The target is a DsbA family protein from Pontivivens ytuae. The site of interest combines helical surface with neighboring loops and presents a mix of aromatic, aliphatic and charged side chains.

Target sequence: MSRRDSLKTAAALAALGLMPGAAFAQEGEGPLTRTFSIGEDDAPVHIIEYASLTCPHCATFHTSVFPRLREEYVDGGQVRFEFREVYFDRLGLWGGMLARCGGGMRYFGIVDLLLKNQPAWSRAASPTDAVAELRRIGAQAGLTEAQMDECLADAELAEALVAKYQEHMEEHAISGTPAFVINGRMHSNMSYDDFTRLIDAELS

Starting design, a helical minibinder of 77 residues: MTLEELLEAFEEALKRGNKFKAFRVMYQIRKLVKELKEQGVDVVEEVAEEIKRLLRKYGYDIDGDVWEIELKILRKQ

Computed backbone of the complex, before any changes:
């Protein structure tokens, strides 16, 4: 079987222009609305996490499972891990905007801090207190006040993020967070052992 | 789905508190409203007002929340 024949077939289907959704999928795309991932682009296993930054189960996954998953599979080149936010409340949206401050260069570092400190900002006594906690986390991650002023006031970014996550929601019909798509198959939250079983099956 | 069927699905999702379905159906509504406008049928404001009515009916915040952004996107197309 020739890989050249598969490429010709794929190219022919793309050339037919029967996928107008490409224009809709690219709406709102930009440097800061791009998807964020870690690991090799050609890793044999692709894991997408759908997460709300205000979801307690997402914080638990990030602190108790993800570090080991990263060390044992992502760093070794077996897994590419993509993080897709959902925005059901303003605090989660503000968290996603904060993670993108400074051009998104510290995205995963800020997401890590947000999830590690989730109660302090997501359950703050008031919206004013929540914003203060978010800004303190941004400063801890090395953002300046000017950087945070710029990104958190960016209404176009907020609109683009909302548009982007809805495109993702149409692509995969999730019913809870965190949700995982492993090489195209949907899974709910699971233990580290379940992750290794599913990943190892894809590698075999 | 027709616009009426999508609005019924949206209401049912709001009634059950199914936020994942509500936002997914909202995206489908936005796409259909855009398609209708391209065909010369402009129902943007009528749909926007009905979305607002349904959100309020079931106790959802609009101002200063993600739903306000959704409505802005709907109206911009």
């Amino acid at each position: 079987m020739s890989r050249r024949d598969s490429l010709k077939t794929a190219a022919a289907l793309a050339a037919l222009g029967l996928m107008p959704g490409a224009a809709f999928a690219q709406e709102g795309e930009g440097p800061l609305t791009r998807t964020f991932s870690i690991g090799e682009d050609d890793a044999p296993v692709h894991i997408i996490e759908y997460a709300s930054l205000t979801c307690p189960h997402c914080a638990t996954f990030h602190t108790s499972v993800f570090p080991r998953l990263r060390e044992e599979y992502v760093d070794g080149g077996q897994v590419r891990f993509e993080f897709r936010e959902v925005y059901f409340d303003r605090l989660g949206l503000w968290g996603g905007m904060l993670a993108r401050c400074g051009g998104g260069m510290r995205y995963f570092g800020i997401v890590d801090l947000l999830l590690k400190n989730q109660p302090a900002w997501s359950r703050a006594a008031s919206p004013t207190d929540a914003v203060a906690e978010l800004r303190r986390i941004g400063a801890q991650a090395g953002l300046t006040e000017a950087q945070m002023d710029e990104c958190l006031a960016d209404a176009e970014l907020a609109e683009a993020l909302v548009a982007k996550y809805q495109e993702h929601m149409e692509e995969h019909a999730i019913s809870g967070t965190p949700a995982f798509v492993i090489n195209g198959r949907m899974h709910s939250n699971m233990s580290y052992d379940d992750f290794t079983r599913l990943i190892d099956a894809e590698l075999s | 789905m027709t616009l009426e069927e999508l609005l019924e699905a949206f209401e049912e999702a709001l009634k059950r508190g199914n936020k994942f379905k509500a936002f997914r159906v909202m995206y489908q509504i936005r796409k259909l409203v855009k398609e209708l406008k391209e065909q010369g049928v402009d129902v943007v404001e009528e749909v926007a007002e009905e979305i607002k009515r349904l959100l309020r009916k079931y106790g959802y915040d609009i101002d200063g929340d993600v739903w306000e952004i959704e409505l802005k996107i709907l109206r911009k197309q």

Every complex here is a model, and every binding outcome is predicted from those models rather than measured.

Problem: What does F23H, in helix 2 of the starting design, do?

Solution: It is predicted to improve binding. Histidine keeps the phenylalanine's contacts with target F88 and Y165, although a backbone hydrogen bond to target Q166 goes, and binder R24 now reaches target M169. A smaller, more polar ring seems to suit this aromatic patch. The variant becomes the running best.

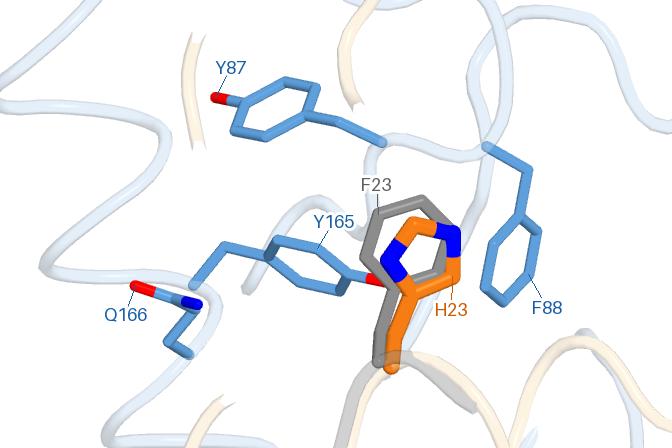
F23H beside target Y87, F88, Y165 and Q166, with the old side chain gray, the new one orange and target residues blue. Throughout, dashed lines are the polar contacts of just the one model drawn; some don't hold up in repeat predictions, and the text doesn't count them.

Problem: How does the running best respond to F20L/Y27F in helix 2 together with I73R in helix 4?

Solution: Predicted binding is greatly improved. L20 still lies against target F88 and I174 to G176, while F27 trades target E167 and E170 for the less polar Y165 and M169. R73 retains contact with target V162 and A163, adding a salt bridge to target E27 and a hydrogen bond to target Q166. Binder K19 now pairs with target D89, and binder H23 hydrogen-bonds to the target backbone at Y87 and F88. The credit cannot be divided, and all three mutations are carried forward.

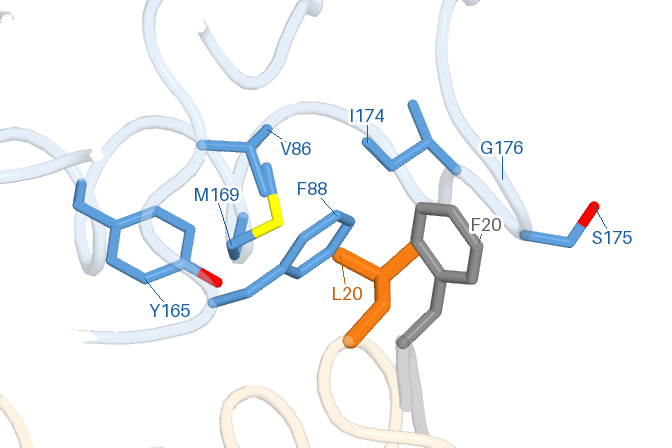
F20L amid target F88, I174, S175 and G176.

Problem: What follows from L7I/D65Q/K76R, in helices 1 and 4?

Solution: The variant underperforms badly in silico and is dropped. Binder position 7 makes no lasting target contact, and R76 preserves the salt bridge to target E159. Suspicion falls on Q65, which only grazes target R90, where aspartate made both a salt bridge and a hydrogen bond to the backbone.

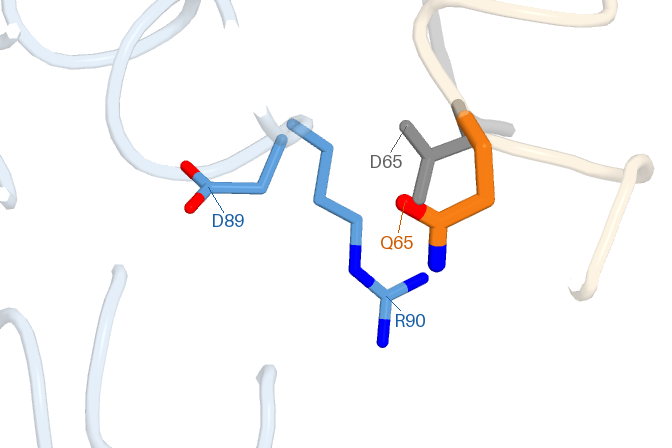
D65Q next to target D89 and R90.

Problem: How does F27E/D63Q/K72E fare, spanning helix 2, a loop and helix 4?

Solution: It is predicted to bind much more weakly. Glutamate at binder position 27 loses the ring's contacts with target Y165 and M169, plausibly because a charge suits that surface poorly. Q63 gives up a backbone hydrogen bond to target R90, while position 72 has no stable contact before or after. The running best stands.

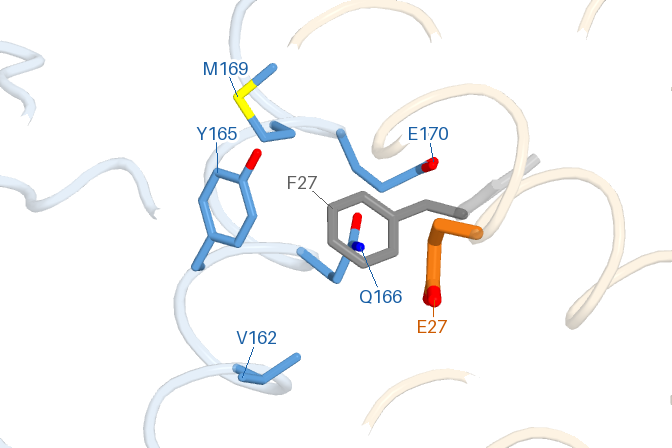
F27E near target Y165, Q166 and M169.

Problem: What happens with D65Q/V66H/I69Y, all in helix 4?

Solution: Predicted binding is sharply reduced, so none is kept. Q65 lacks the salt bridge to target R90, H66 moves from target D89 and L93 to Y165, and Y69 extends to target L93. The binder shifts, perhaps to accommodate the rings, and its H23 loses its hydrogen bonds to the target backbone.

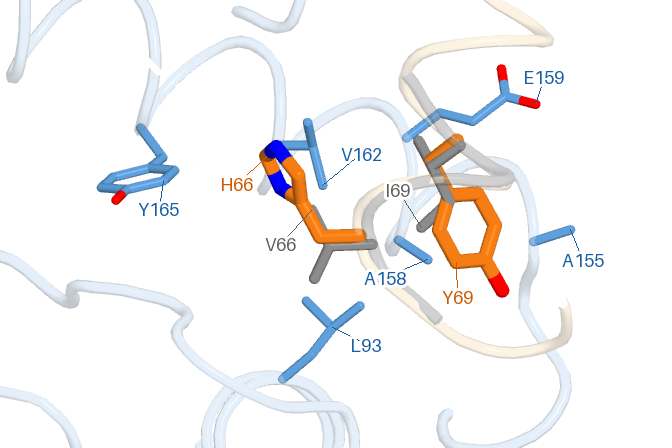
I69Y and V66H near target L93, V162 and Y165, with the old binder laid onto the new pose.

Problem: What is the effect of K19D/D65S/I69L/R73I, across helices 2 and 4?

Solution: The set is predicted to impair binding severely and is discarded. The salt bridges from binder positions 19, 65 and 73 to target D89, R90 and E27, respectively, all vanish. L69 leaves target A158 and E159 as the binder repositions. Lost charge pairing is a likely contributor.

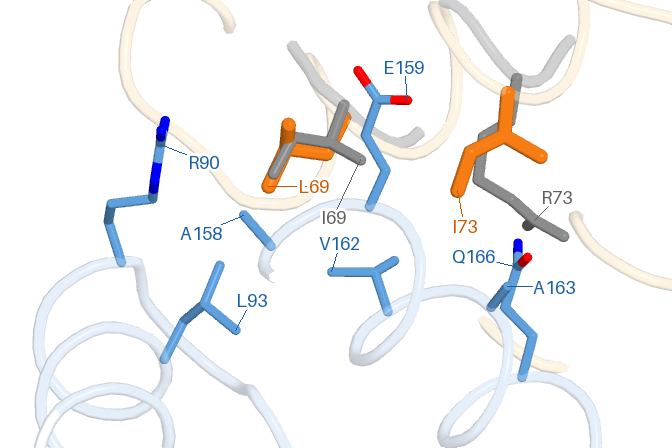
R73I and I69L with target R90, E159, V162 and A163.

Problem: How does F27Y/K31Y/D61N, in helix 2 and a loop, compare?

Solution: It falls far behind the running best in silico. Y27 hydrogen-bonds to target E170 but leaves target Y165 and M169, and Y31 finds no lasting partner. Neutral N61 loses a salt bridge to target R90, as does binder D65. The new hydrogen bond apparently cannot repay these losses.

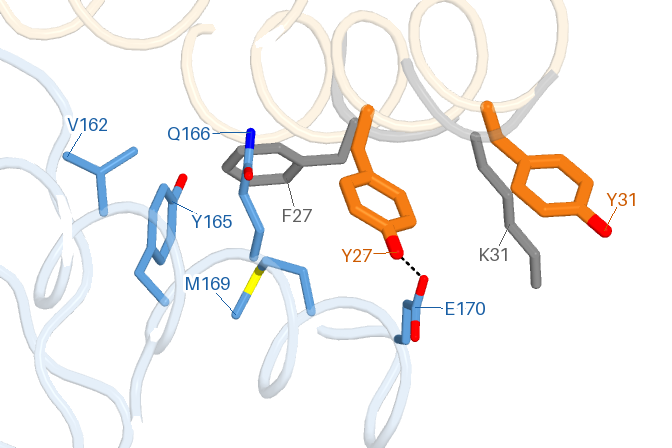
F27Y and K31Y alongside target Y165, M169 and E170.

Problem: What comes of H23P/D63N/I69F/K72R, in helix 2, a loop and helix 4?

Solution: Predicted binding is far weaker, and the variant is set aside. The binder cannot be placed reliably, so its contacts are unknown. Proline may distort helix 2 and removes the histidine that bonded to target Y87 and F88, but the other mutations could share the blame.

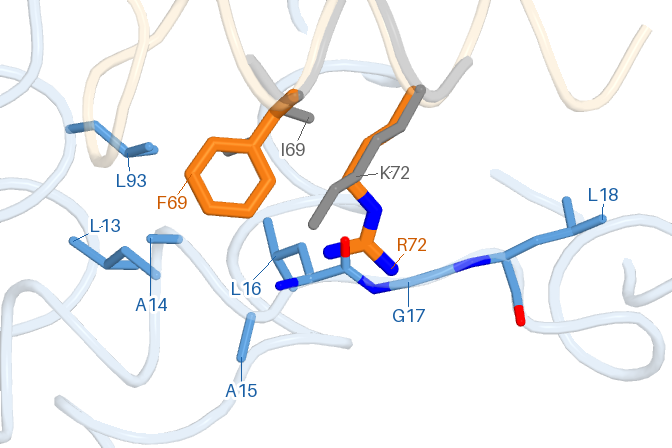
I69F and K72R laid onto the earlier design's pose, near target L13 to L18 and L93.

Problem: What does D65Q do alone?

Solution: It is predicted to impair binding greatly, so D65 stays. Glutamine merely brushes target D89 and R90, losing aspartate's salt bridge and hydrogen bond. The effect spreads: binder K19 loses its pairing with target D89, binder H23 its packing against target F88, and binder D63 its bond to target R90. An acid at this part of the interface appears to anchor several interactions.

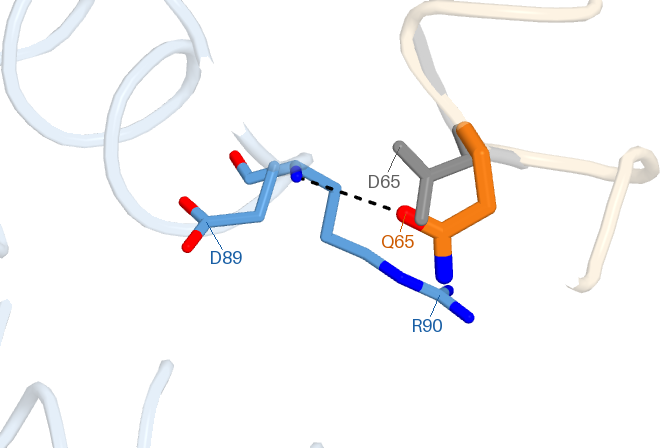
D65Q facing target D89 and R90.

Problem: How does K19M/L20Y/F27M/I69Y, in helices 2 and 4, perform?

Solution: It underperforms the running best by a wide margin in silico. M19 cannot form the salt bridge to target D89, Y20 loses target I174, and M27 loses target Y165. Y69 gains target L93, but binder D65 no longer bonds to the backbone of target R90. Hydrophobic character alone seems no substitute for fit.

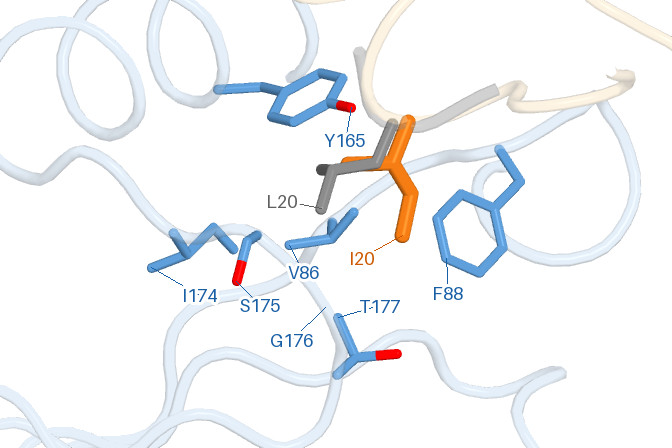
L20Y and K19M by target F88, I174, S175 and G176.

Problem: And L20I/F27E/K72P, in the same helices?

Solution: Much weaker binding is predicted.

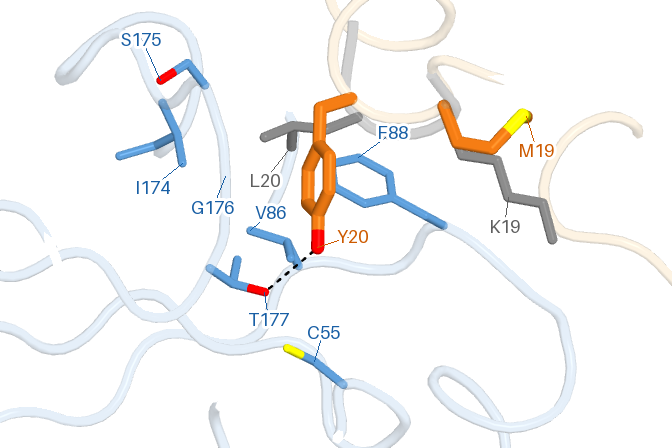
Problem: What if D65K reverses the charge at position 65?

Solution: Predicted binding is strongly reduced, and the mutation is rejected. Lysine rests against target R90 and L93 but makes neither of aspartate's polar interactions. The binder shifts, and its K19 parts from target D89. Repulsion from the target's arginine may contribute.

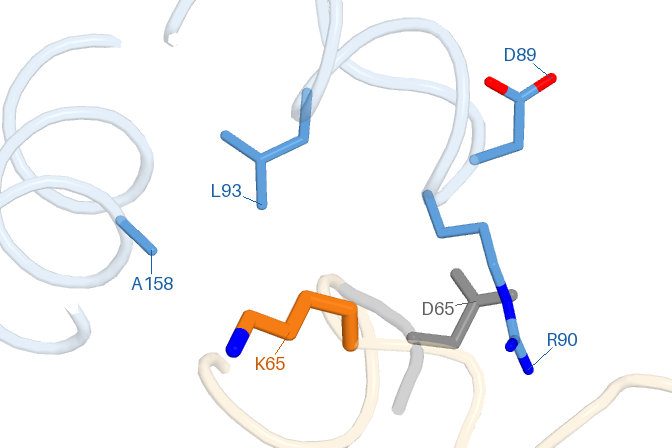
D65K among target D89, R90, L93 and A158.

Problem: What about a hydrophobic side chain there, D65L?

Solution: This variant is also predicted to bind far more weakly and is not kept. Leucine touches target R90 and L93 without the salt bridge or hydrogen bond, and binder H23 loses its hold on target F88. Since leucine is uncharged, losing the acid seems costly even without repulsion.

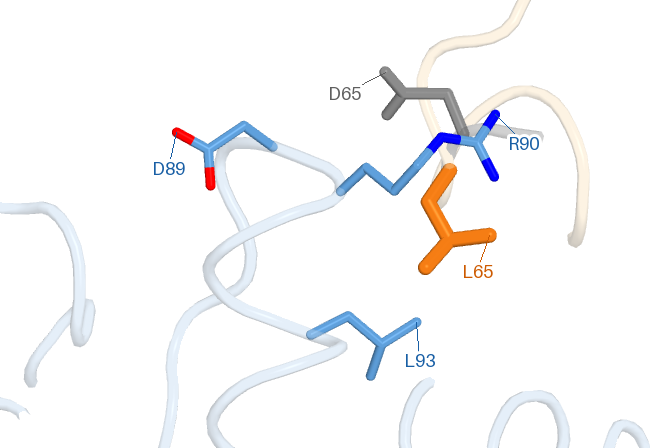
D65L with target D89, R90 and L93.

Problem: Where does K19Q/F27V/D65P/V66A, in helices 2 and 4, lead?

Solution: It underperforms heavily in silico, leaving the running best unchanged. No dependable arrangement emerges, so any explanation is tentative. The mutations remove the charged partners of target D89 and R90 and shrink side chains that covered target Y165, M169 and L93.

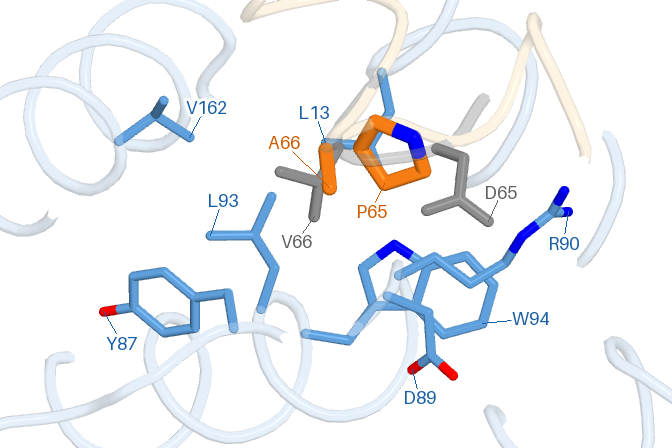
D65P and V66A laid onto the earlier design's pose, beside target D89, R90 and L93.

Problem: What results from F27Y/G64A/K72Q/R73L, in helix 2, a loop and helix 4?

Solution: The combination is predicted to impair binding markedly and is dropped. A64 gains a backbone hydrogen bond with target R90, and Q72 skims target E159. However, Y27 leaves target Y165 and M169, and L73 forfeits arginine's polar links to target E27 and Q166. In the shifted complex, binder H23 also loses its bonds to the target backbone.

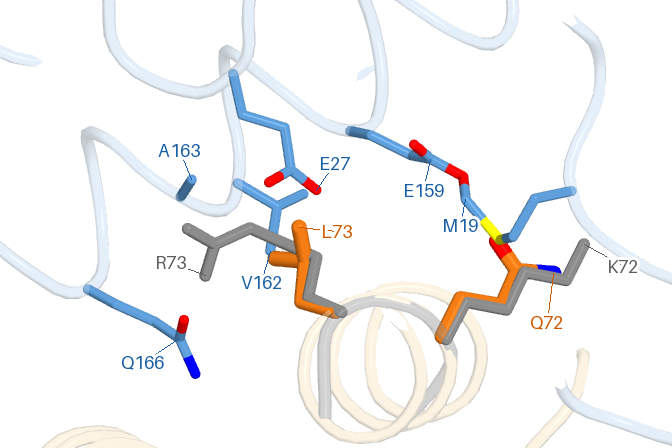
R73L and K72Q near target E27, E159 and Q166, with the old binder laid onto the new pose.

Problem: What does K21A/V41E/G64D/D65Q do, in helices 2 and 4 and the loops?

Solution: It is predicted to bind more tightly and becomes the running best, with all four mutations carried forward. A21 and E41 make no lasting target contact. Where glycine hardly reached the target, D64 forms a salt bridge with target R90 and a hydrogen bond to its backbone, despite the nearby negative charge of target D89. Q65 now lies against target L93 and hydrogen-bonds to target W94. Because D65Q alone is harmful in silico, the likely reading is that D64 takes over the acid's job and frees glutamine for new contacts, though G64D is not tested separately.

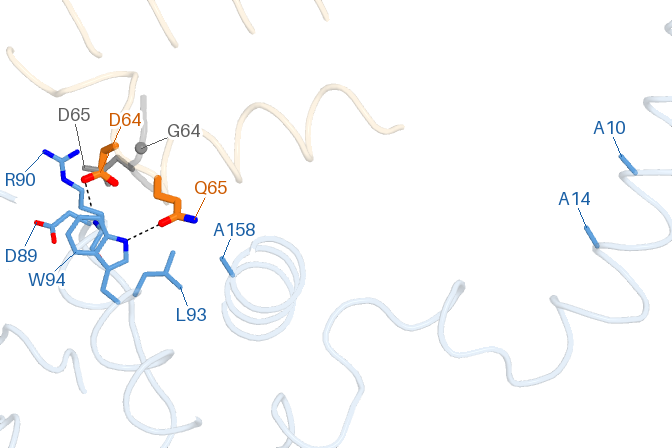
D65Q and G64D with target D89, R90, L93 and W94.

Problem: How does this running best respond to I69A in helix 4?

Solution: Predicted binding is greatly reduced, so I69 remains. Isoleucine spans target A158, E159 and V162, whereas alanine reaches only V162. Trimming the side chain probably leaves a gap against the target helix.

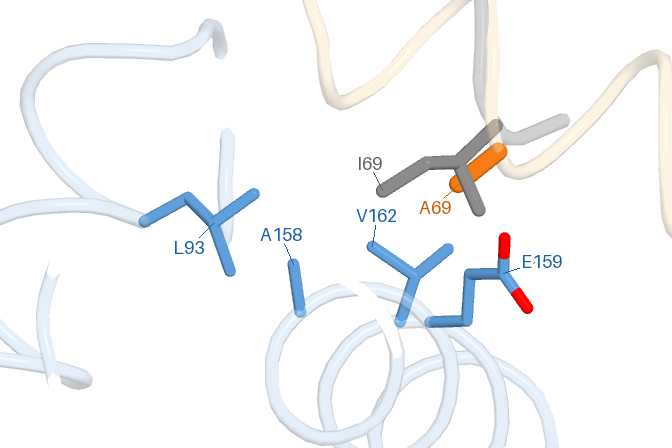
I69A opposite target L93, A158, E159 and V162.

Problem: What is the outcome of D64E/I69L/R73N, in helix 4 and the loop before it?

Solution: The variant is predicted to bind much more weakly and is discarded. L69 keeps isoleucine's partners, but E64 scarcely meets target R90, suggesting that the acid's length matters as well as its charge. N73 bonds to the backbone of target E159 instead of reaching target E27 and Q166. Binder K19 and H23 also lose their polar links to the target loop.

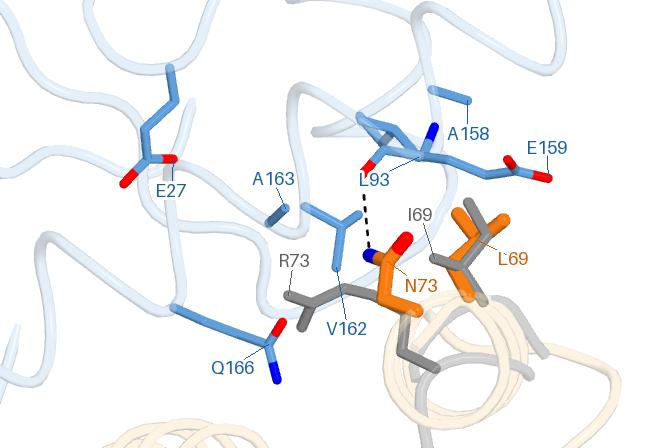
I69L and R73N near target E27, E159, V162 and Q166.

The best design overall carries F20L/K21A/F23H/Y27F/V41E/G64D/D65Q/I73R and is predicted to bind far more tightly than the start, with a confidently modeled interface.

Final sequence: MTLEELLEAFEEALKRGNKLAAHRVMFQIRKLVKELKEQGEDVVEEVAEEIKRLLRKYGYDIDDQVWEIELKRLRKQ

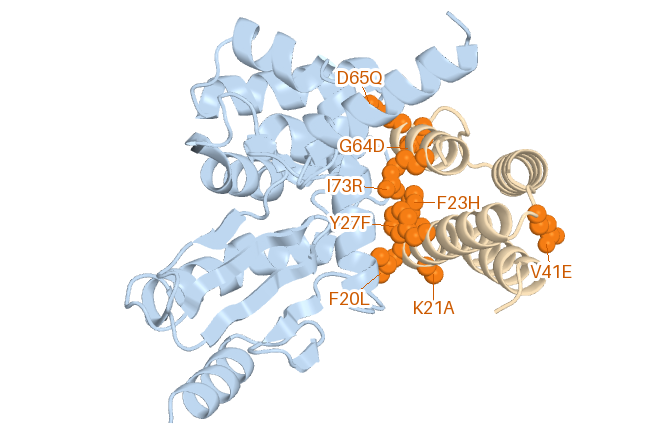
The final complex, with the target pale blue, the binder pale orange and side chains that differ from the start as orange spheres.

The predictions favor a binder that grips target R90 with an aspartate, either at position 65 or at 64 with glutamine at 65, supported by binder D61. On helix 2 they favor lysine at 19 for target D89, leucine at 20 against target F88 and I174 to G176, histidine at 23 for the target backbone at Y87 and F88, and phenylalanine at 27 against target Y165 and M169. On helix 4 they favor isoleucine's hydrophobic bulk at 69 and arginine's reach at 73, with binder K72 and K76 pairing with target E159. The evidence is firmest at positions 23, 65 and 69, which were mutated singly. The predictions disfavor removing the aspartate that grips target R90 without a replacement, or trimming position 69 to alanine. Less certainly, they disfavor prolines in the interface helices, aromatic rings at 69 and an acid at binder position 27.